# Minibinder substitutions against a Novosphingobium VapC toxin

A lone tryptophan lies among phenylalanines and a histidine at the binding site on this type II toxin-antitoxin VapC family toxin from Novosphingobium.

Target sequence: MAILIDSSVWIDHFRSPIDAIAGQILAGDVRMHRFVIGELALGSLPDRARFLRFLHALPSIPPSDHEALLAFIGEAALDNKGVGFVDAHLLKACADHGLMLWTHDRRLAEQAERLGLLHTA

Starting 63-residue minibinder: MEIKKFEDVKTKEDYEKMKKEIKDYLKKNGKYSGSSPKKWSDDTRDFIADFVLAKYKRRIEKQ

This is the structural model for those sequences.
Amino acid sequence: MAILIDSSVWIDHFRSPIDAIAGQILAGDVRMHRFVIGELALGSLPDRARFLRFLHALPSIPPSDHEALLAFIGEAALDNKGVGFVDAHLLKACADHGLMLWTHDRRLAEQAERLGLLHTA
Amino acid sequence: MEIKKFEDVKTKEDYEKMKKEIKDYLKKNGKYSGSSPKKWSDDTRDFIADFVLAKYKRRIEKQ
């Protein structure tokens, strides 16, 4: 099963390396999203140039059309749930492309679980 | 590739051997290289190997 990993999990790996990420990367199951790269690029990245090249080497899911995203937010009842704009894009990407979302953000995980999109390690 | 093998990495020599094995695996059997429009460079594979072994690198450095 292919998975989309959000910024929170990538960041947590830097603080305390996560064996499960290694397994997913080596199995070829990880998909990337340009907005996740964008969020990570705003932060402090170890070995920045090589890390960004690695992220760009992963298969990437294109962002949804803006109006389609707005429709999805309404259809999925994502308003007032404490999830952000990038989070909504990641949920829609998972729904559209048959992916599961891996996140350590509690509120995003709650919505992913409700929608049947939550990756459980 | 089975990540359980990483638990055998206890010395710098073990680390370098496992790192080479991961890099060879990615080059020969990596699914990303077959499905991506851009082929991974040797430098990227080197980074990935260090990235997936980060736990064991820290463990060795604590000795």

All structures here, and every gain, loss or tie, were computed rather than measured.

The binder's third helix lay across the target's aromatic patch, including W10, with salt bridges to R50 and R53 at one end and D19 at the other. Its first two helices met target L26. Each candidate was built on the best design so far, called the reference. Substitutions always refer to the binder.

## I22V/I48K/K55R

I22V/I48K/K55R was predicted to bind far more weakly than the starting reference. No reliable complex emerged. Binder I48 had rested against target F54, and K55 had paired with target D19. A charge beside F54 was a plausible culprit, but was not tested alone.

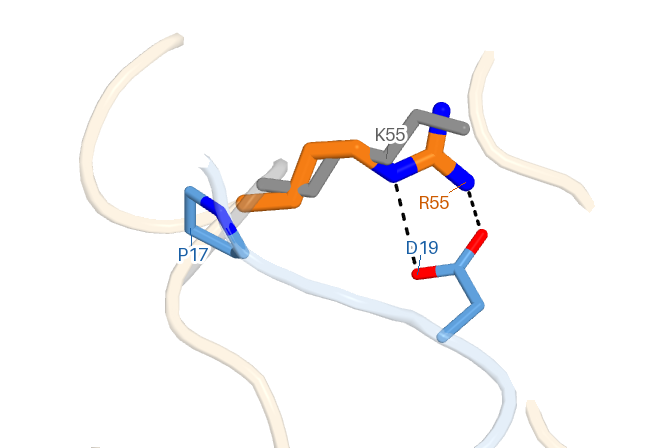
K55R near target P17 and D19, with the old side chain gray, the new one orange and target residues blue. These views use one predicted model apiece and draw its polar contacts as dashes; the text counts only contacts that most of the models share.

## D43E/F47I/F51L

Compared with the reference, D43E/F47I/F51L produced looser predicted binding. Binder F51 had reached target W10, H13, F14, I25, F51 and F54, whereas leucine kept only F51 and F54. Binder I47 lost target D47 and F51, and E43 bridged to R53 but no longer R50. The smaller side chains probably underfilled the aromatic patch.

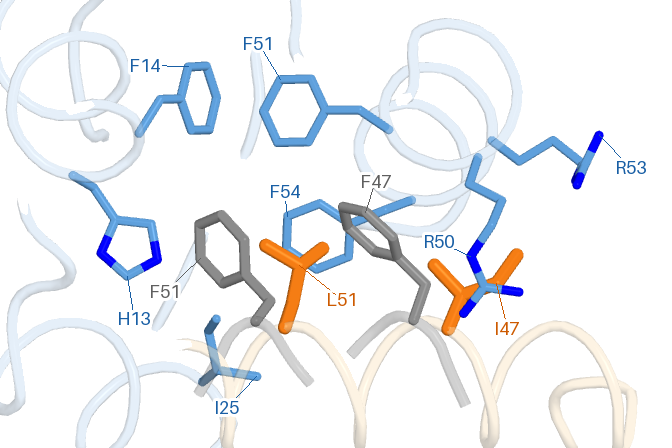
F51L and F47I with target H13, F14, I25, R50, F51, R53 and F54.

## F47Y

In the F47Y variant, modelled recognition of the target was better. Tyrosine kept the ring's contacts with target D47, R50, F51 and F54. Its hydroxyl may suit this partly charged border, although no new hydrogen bond appeared to explain the gain. This became the reference.

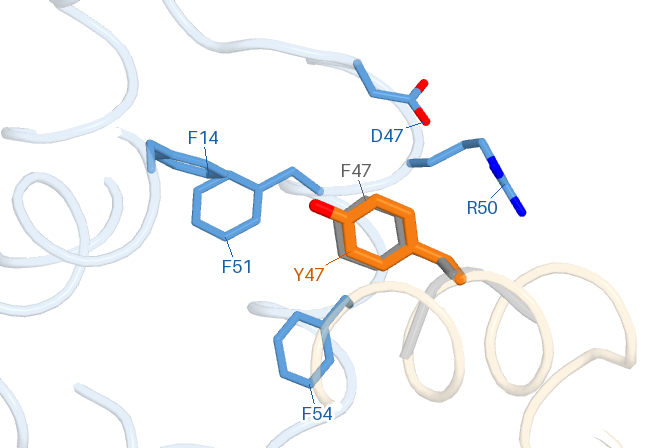
F47Y with target F14, D47, R50, F51 and F54.

## Y32F/S35N/W40V/Y56P

Y32F/S35N/W40V/Y56P was likely a setback for predicted binding. Hydrogen bonds disappeared from binder positions 32, 35 and 56, whose partners had been the target's I25 backbone, A57 backbone and D19, respectively. Binder V40 only grazed target A57, and proline may have distorted the third helix. No single cause could be separated.

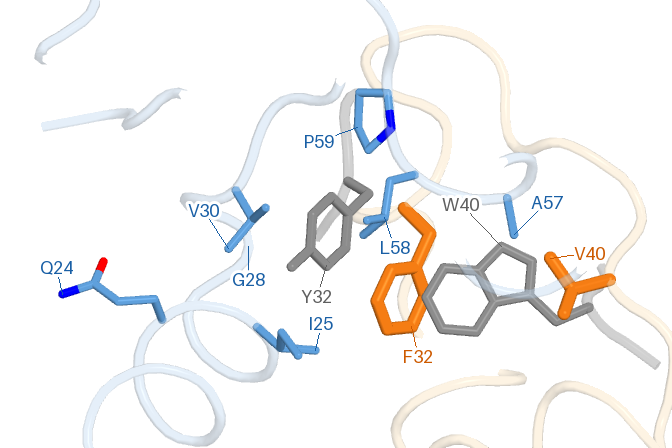
Y32F and W40V with target I25, G28, V30, A57, L58 and P59.

## M1S/E7Y/Y32K

Against the reference, M1S/E7Y/Y32K was computed to be much weaker. Binder Y32 had bonded to the target's I25 backbone and lain along V30, L58 and P59, while lysine merely brushed A27 and G28. Binder S1 lost methionine's contact with target L26. Removing the acidic E7 from beside target D19 did not rescue the combination.

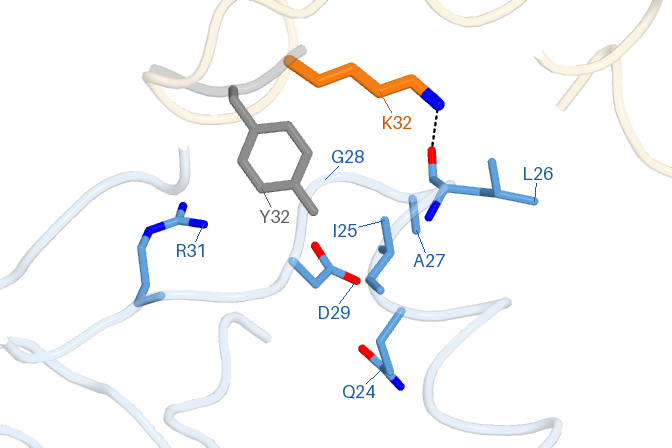
Y32K with target I25, L26, A27 and G28.

## K62A

K62A gave predicted binding equivalent to the reference. Neither side chain at this end of the third helix held a lasting target contact. The substitution was not kept.

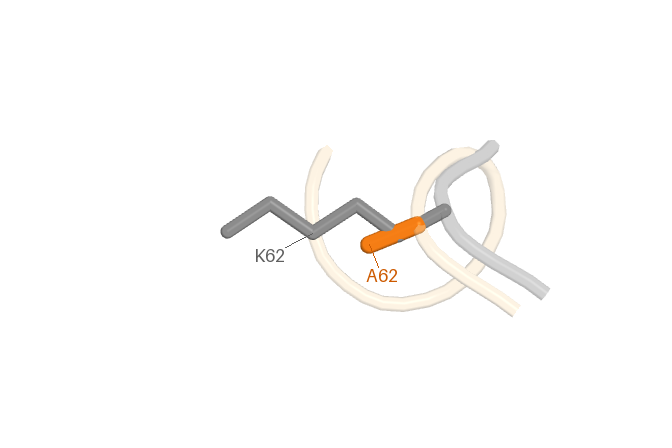
K62A, with no target residue near enough to draw.

## Y47P

In the Y47P variant, predicted recognition was far poorer. Proline touched target R53 and F54 but lost D47, R50 and F51. It removed both a ring and a backbone hydrogen-bond donor from the binder's third helix, so reduced coverage and helix distortion could each have contributed.

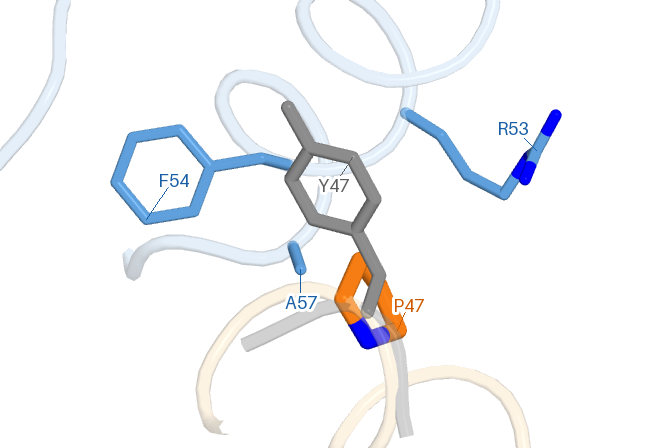
Y47P with target R53, F54 and A57, the old binder laid onto the new pose.

## L26A/Y47K/V52I

L26A/Y47K/V52I was likely a major setback for modelled binding. The candidate yielded no dependable pose. Lysine replaced a ring beside target R50, where a positive charge could be repelled. Isoleucine also added bulk where binder V52 had fitted against target A22, I25 and L26, while L26A trimmed a marginal contact. Their effects remained entangled.

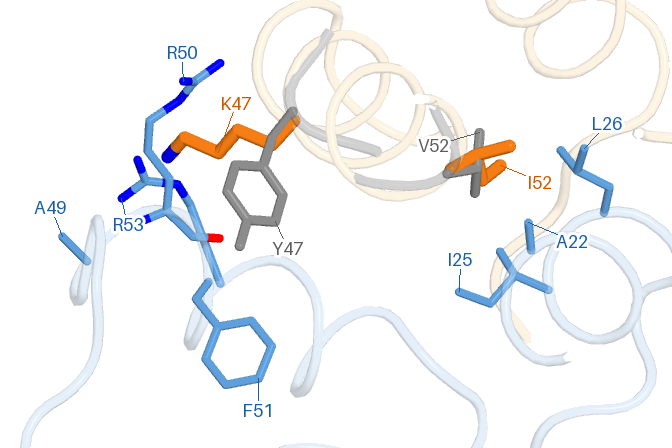
Y47K and V52I with target A22, I25, L26, R50 and F51, the variant laid onto the earlier design's pose.

## F51D

F51D was far weaker than the reference in predicted binding. Aspartate hydrogen-bonded to target H13 but abandoned W10, F14, I25, F51 and F54. A polar bond evidently could not replace a ring nestled among hydrophobic side chains.

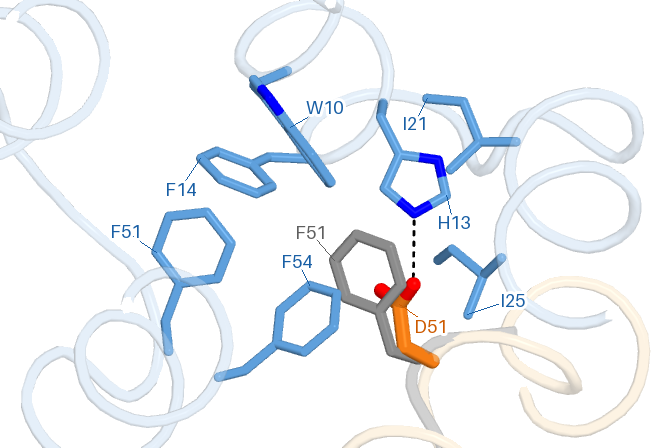
F51D with target W10, H13, F14, I25, F51 and F54.

## Y32L/S33Y/W40P/A54S

Relative to the reference, Y32L/S33Y/W40P/A54S produced tighter predicted binding. Binder L32 retained only target I25, while Y33 settled against A57, which P40 now scarcely reached. Binder S54 stayed against target P17. The new tyrosine may have taken over from the tryptophan, but with several contacts lost, the gain had no clear explanation. All four substitutions entered the reference.

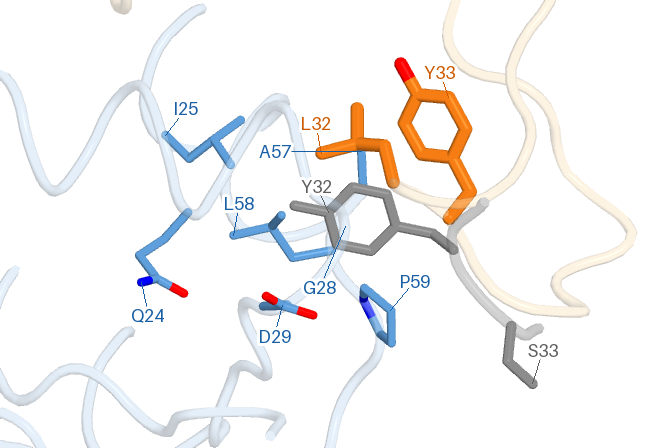
Y32L and S33Y with target I25, G28, A57, L58 and P59.

## Y25R/L26F/L32F

In the Y25R/L26F/L32F variant, computed recognition was much poorer. Binder Y25 had leaned on target L26 and bonded to its backbone, and arginine did neither. Binder F26 reached target I25, while F32 moved from I25 to L26. Farther away, binder Y56 and R58 lost hydrogen bonds to target D19 and R15, suggesting a wider disturbance.

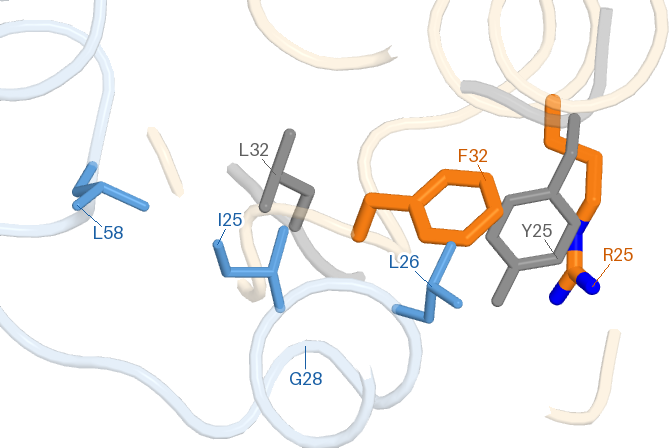
L32F and Y25R with target I25, L26, G28 and L58.

## G30V/S35E/I60L

G30V/S35E/I60L was likely an improvement in predicted binding. None of these positions contacted the target steadily before or after. However, binder G34 gained a backbone-to-backbone hydrogen bond with target A57, and binder S54 gained a hydrogen bond to target H13. The effect was presumably indirect, perhaps through loop shape. This became the reference.

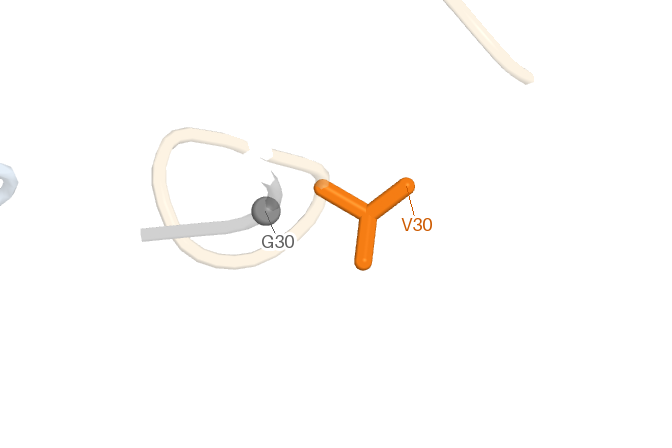
G30V, with no target residue close enough to show.

## K20Q

K20Q and the reference were equivalent in predicted binding. This position in the second helix stayed clear of the target with either side chain. The reference was unchanged.

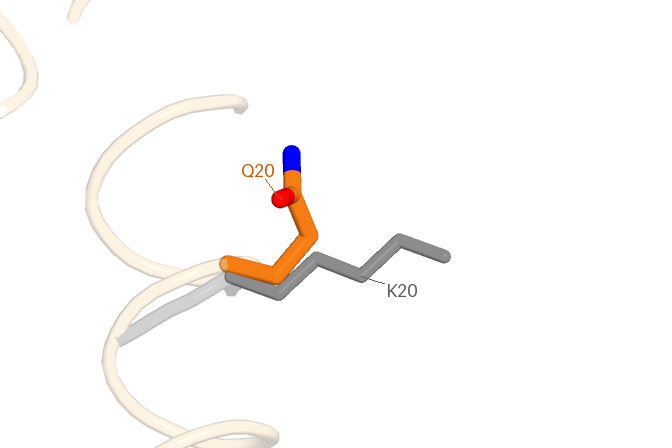
K20Q, with no target residue within drawing range.

## L26T/I48F/R58L

Compared with the reference, L26T/I48F/R58L produced looser modelled binding. Binder L58 kept contact with target P17 but lost arginine's hydrogen bonds to the F14 and R15 backbone. Binder F48 extended beyond target F54 to I25 and L26, possibly displacing binder V52, which lost I25. Binder position 26 remained marginal. Either crowding or the missing bonds could have contributed.

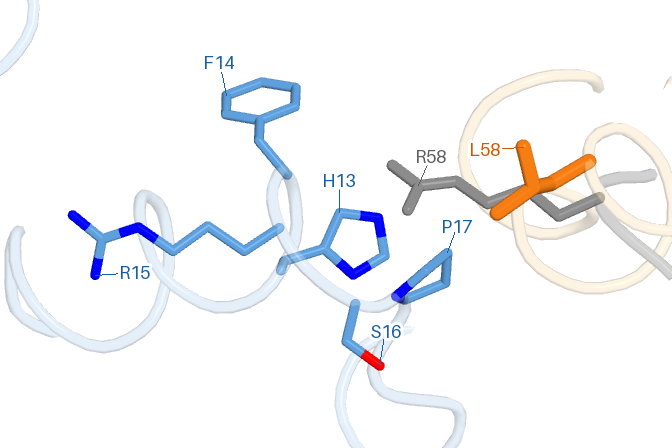
R58L with target H13, F14, R15, S16 and P17.

## G34M

In the G34M variant, predicted recognition was poorer. The backbone hydrogen bond to target A57 vanished, and methionine only skimmed A57 and P59. Glycine probably allowed a loop conformation that a larger residue disfavored.

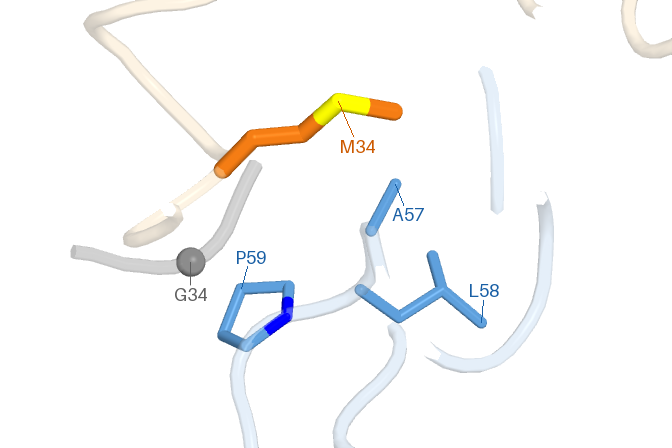
G34M with target A57, L58 and P59.

## V9I/K31V/R58E/K62A

V9I/K31V/R58E/K62A was likely a setback for computed affinity. Binder E58 remained against target P17 but could not donate arginine's hydrogen bonds to the F14 and R15 backbone. The other positions made no persistent target contact, although they might have influenced the binder's fold.

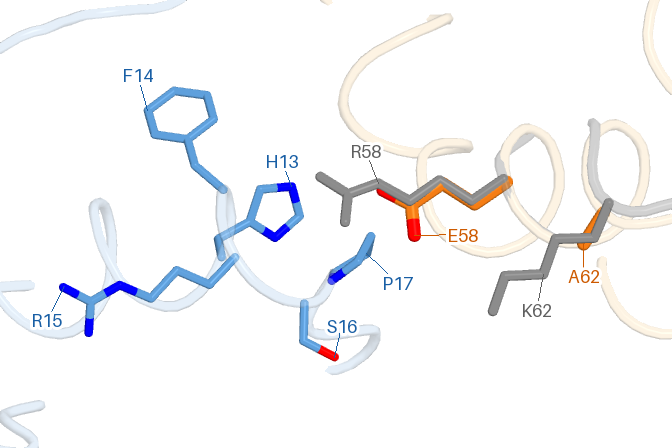
R58E and K62A, with target H13, F14, R15, S16 and P17.

## I22V/K27R/R58E

I22V/K27R/R58E roughly matched the reference in predicted binding. Binder E58 again lacked arginine's hydrogen bonds, V22 still grazed target L26, and position 27 stayed out of contact. Binder L26 and V30 gained contact with target L26, and Y33 bonded to the A57 backbone. Either these compensated or R58 mattered less than its bonds suggested. The reference stood.

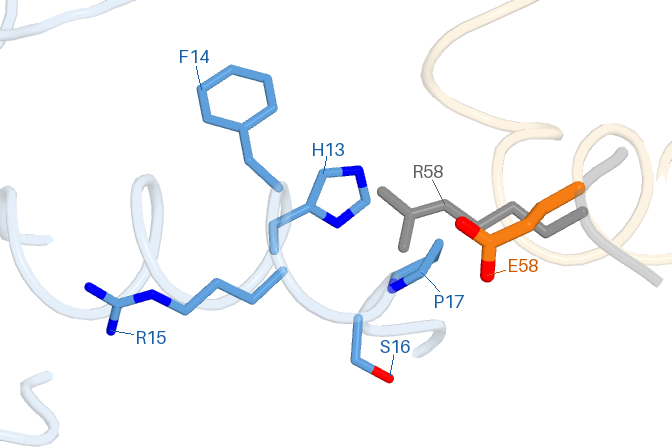
R58E with target H13, F14, R15, S16 and P17.

## E7I

Compared with the reference, E7I produced looser predicted binding. It removed a like-charge pairing with target D19, but isoleucine made no stable contact, and binder I3 lost target D19, A22 and G23. Glutamate may have helped position the first helix despite the apparent repulsion.

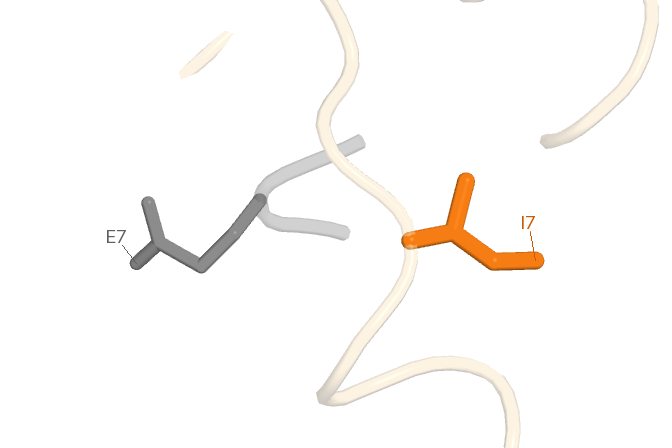
E7I, with the old binder laid onto the new pose and no target residue near enough to draw.

## S54D

In the S54D variant, modelled recognition was far poorer. Aspartate lost serine's hydrogen bond to target H13 and nearly left P17, while binder M1 and I3 also shed contacts. Since alanine and serine had both fitted here, the added charge or bulk probably unsettled a close approach.

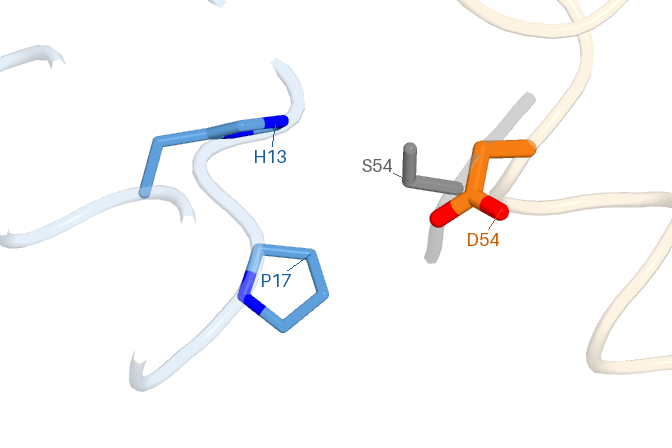
S54D with target H13 and P17.

## The final design

The best design carried F47Y, Y32L/S33Y/W40P/A54S and G30V/S35E/I60L. It was predicted to bind far better than the start, with a confidently modelled interface.

Final sequence: MEIKKFEDVKTKEDYEKMKKEIKDYLKKNVKLYGESPKKPSDDTRDYIADFVLSKYKRRLEKQ

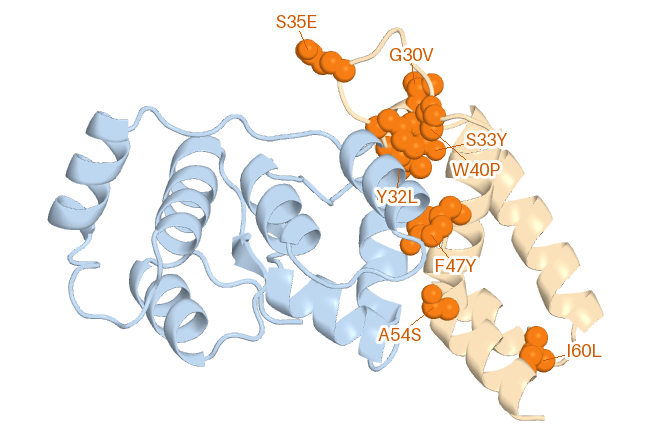
The final complex, with the target pale blue, the binder pale orange and side chains differing from the start as orange spheres.

## What this target wants

The predictions favored two aromatic anchors on the binder's third helix: phenylalanine at 51, against the target's W10, H13 and F14 patch, and tyrosine at 47, beside target D47, R50, F51 and F54. Binder I48 and V52 supplied compact hydrophobic support.

Around this core, they favored a small, neutral residue at binder 54, near target H13 and P17, and glycine at 34, beside target A57. The final model also paired binder D43 and D46 with target R50, K55 and Y56 with target D19, and Y25 with target L26, although none was tested alone. Evidence for binder R58 was mixed, while positions 20 and 62 tolerated the changes tried.

The predictions argued against proline at binder 47, aspartate at 51 or 54, and methionine at 34, and less directly against lysine at 47 or 48. They also favored keeping binder E7 over isoleucine, despite its nearness to target D19.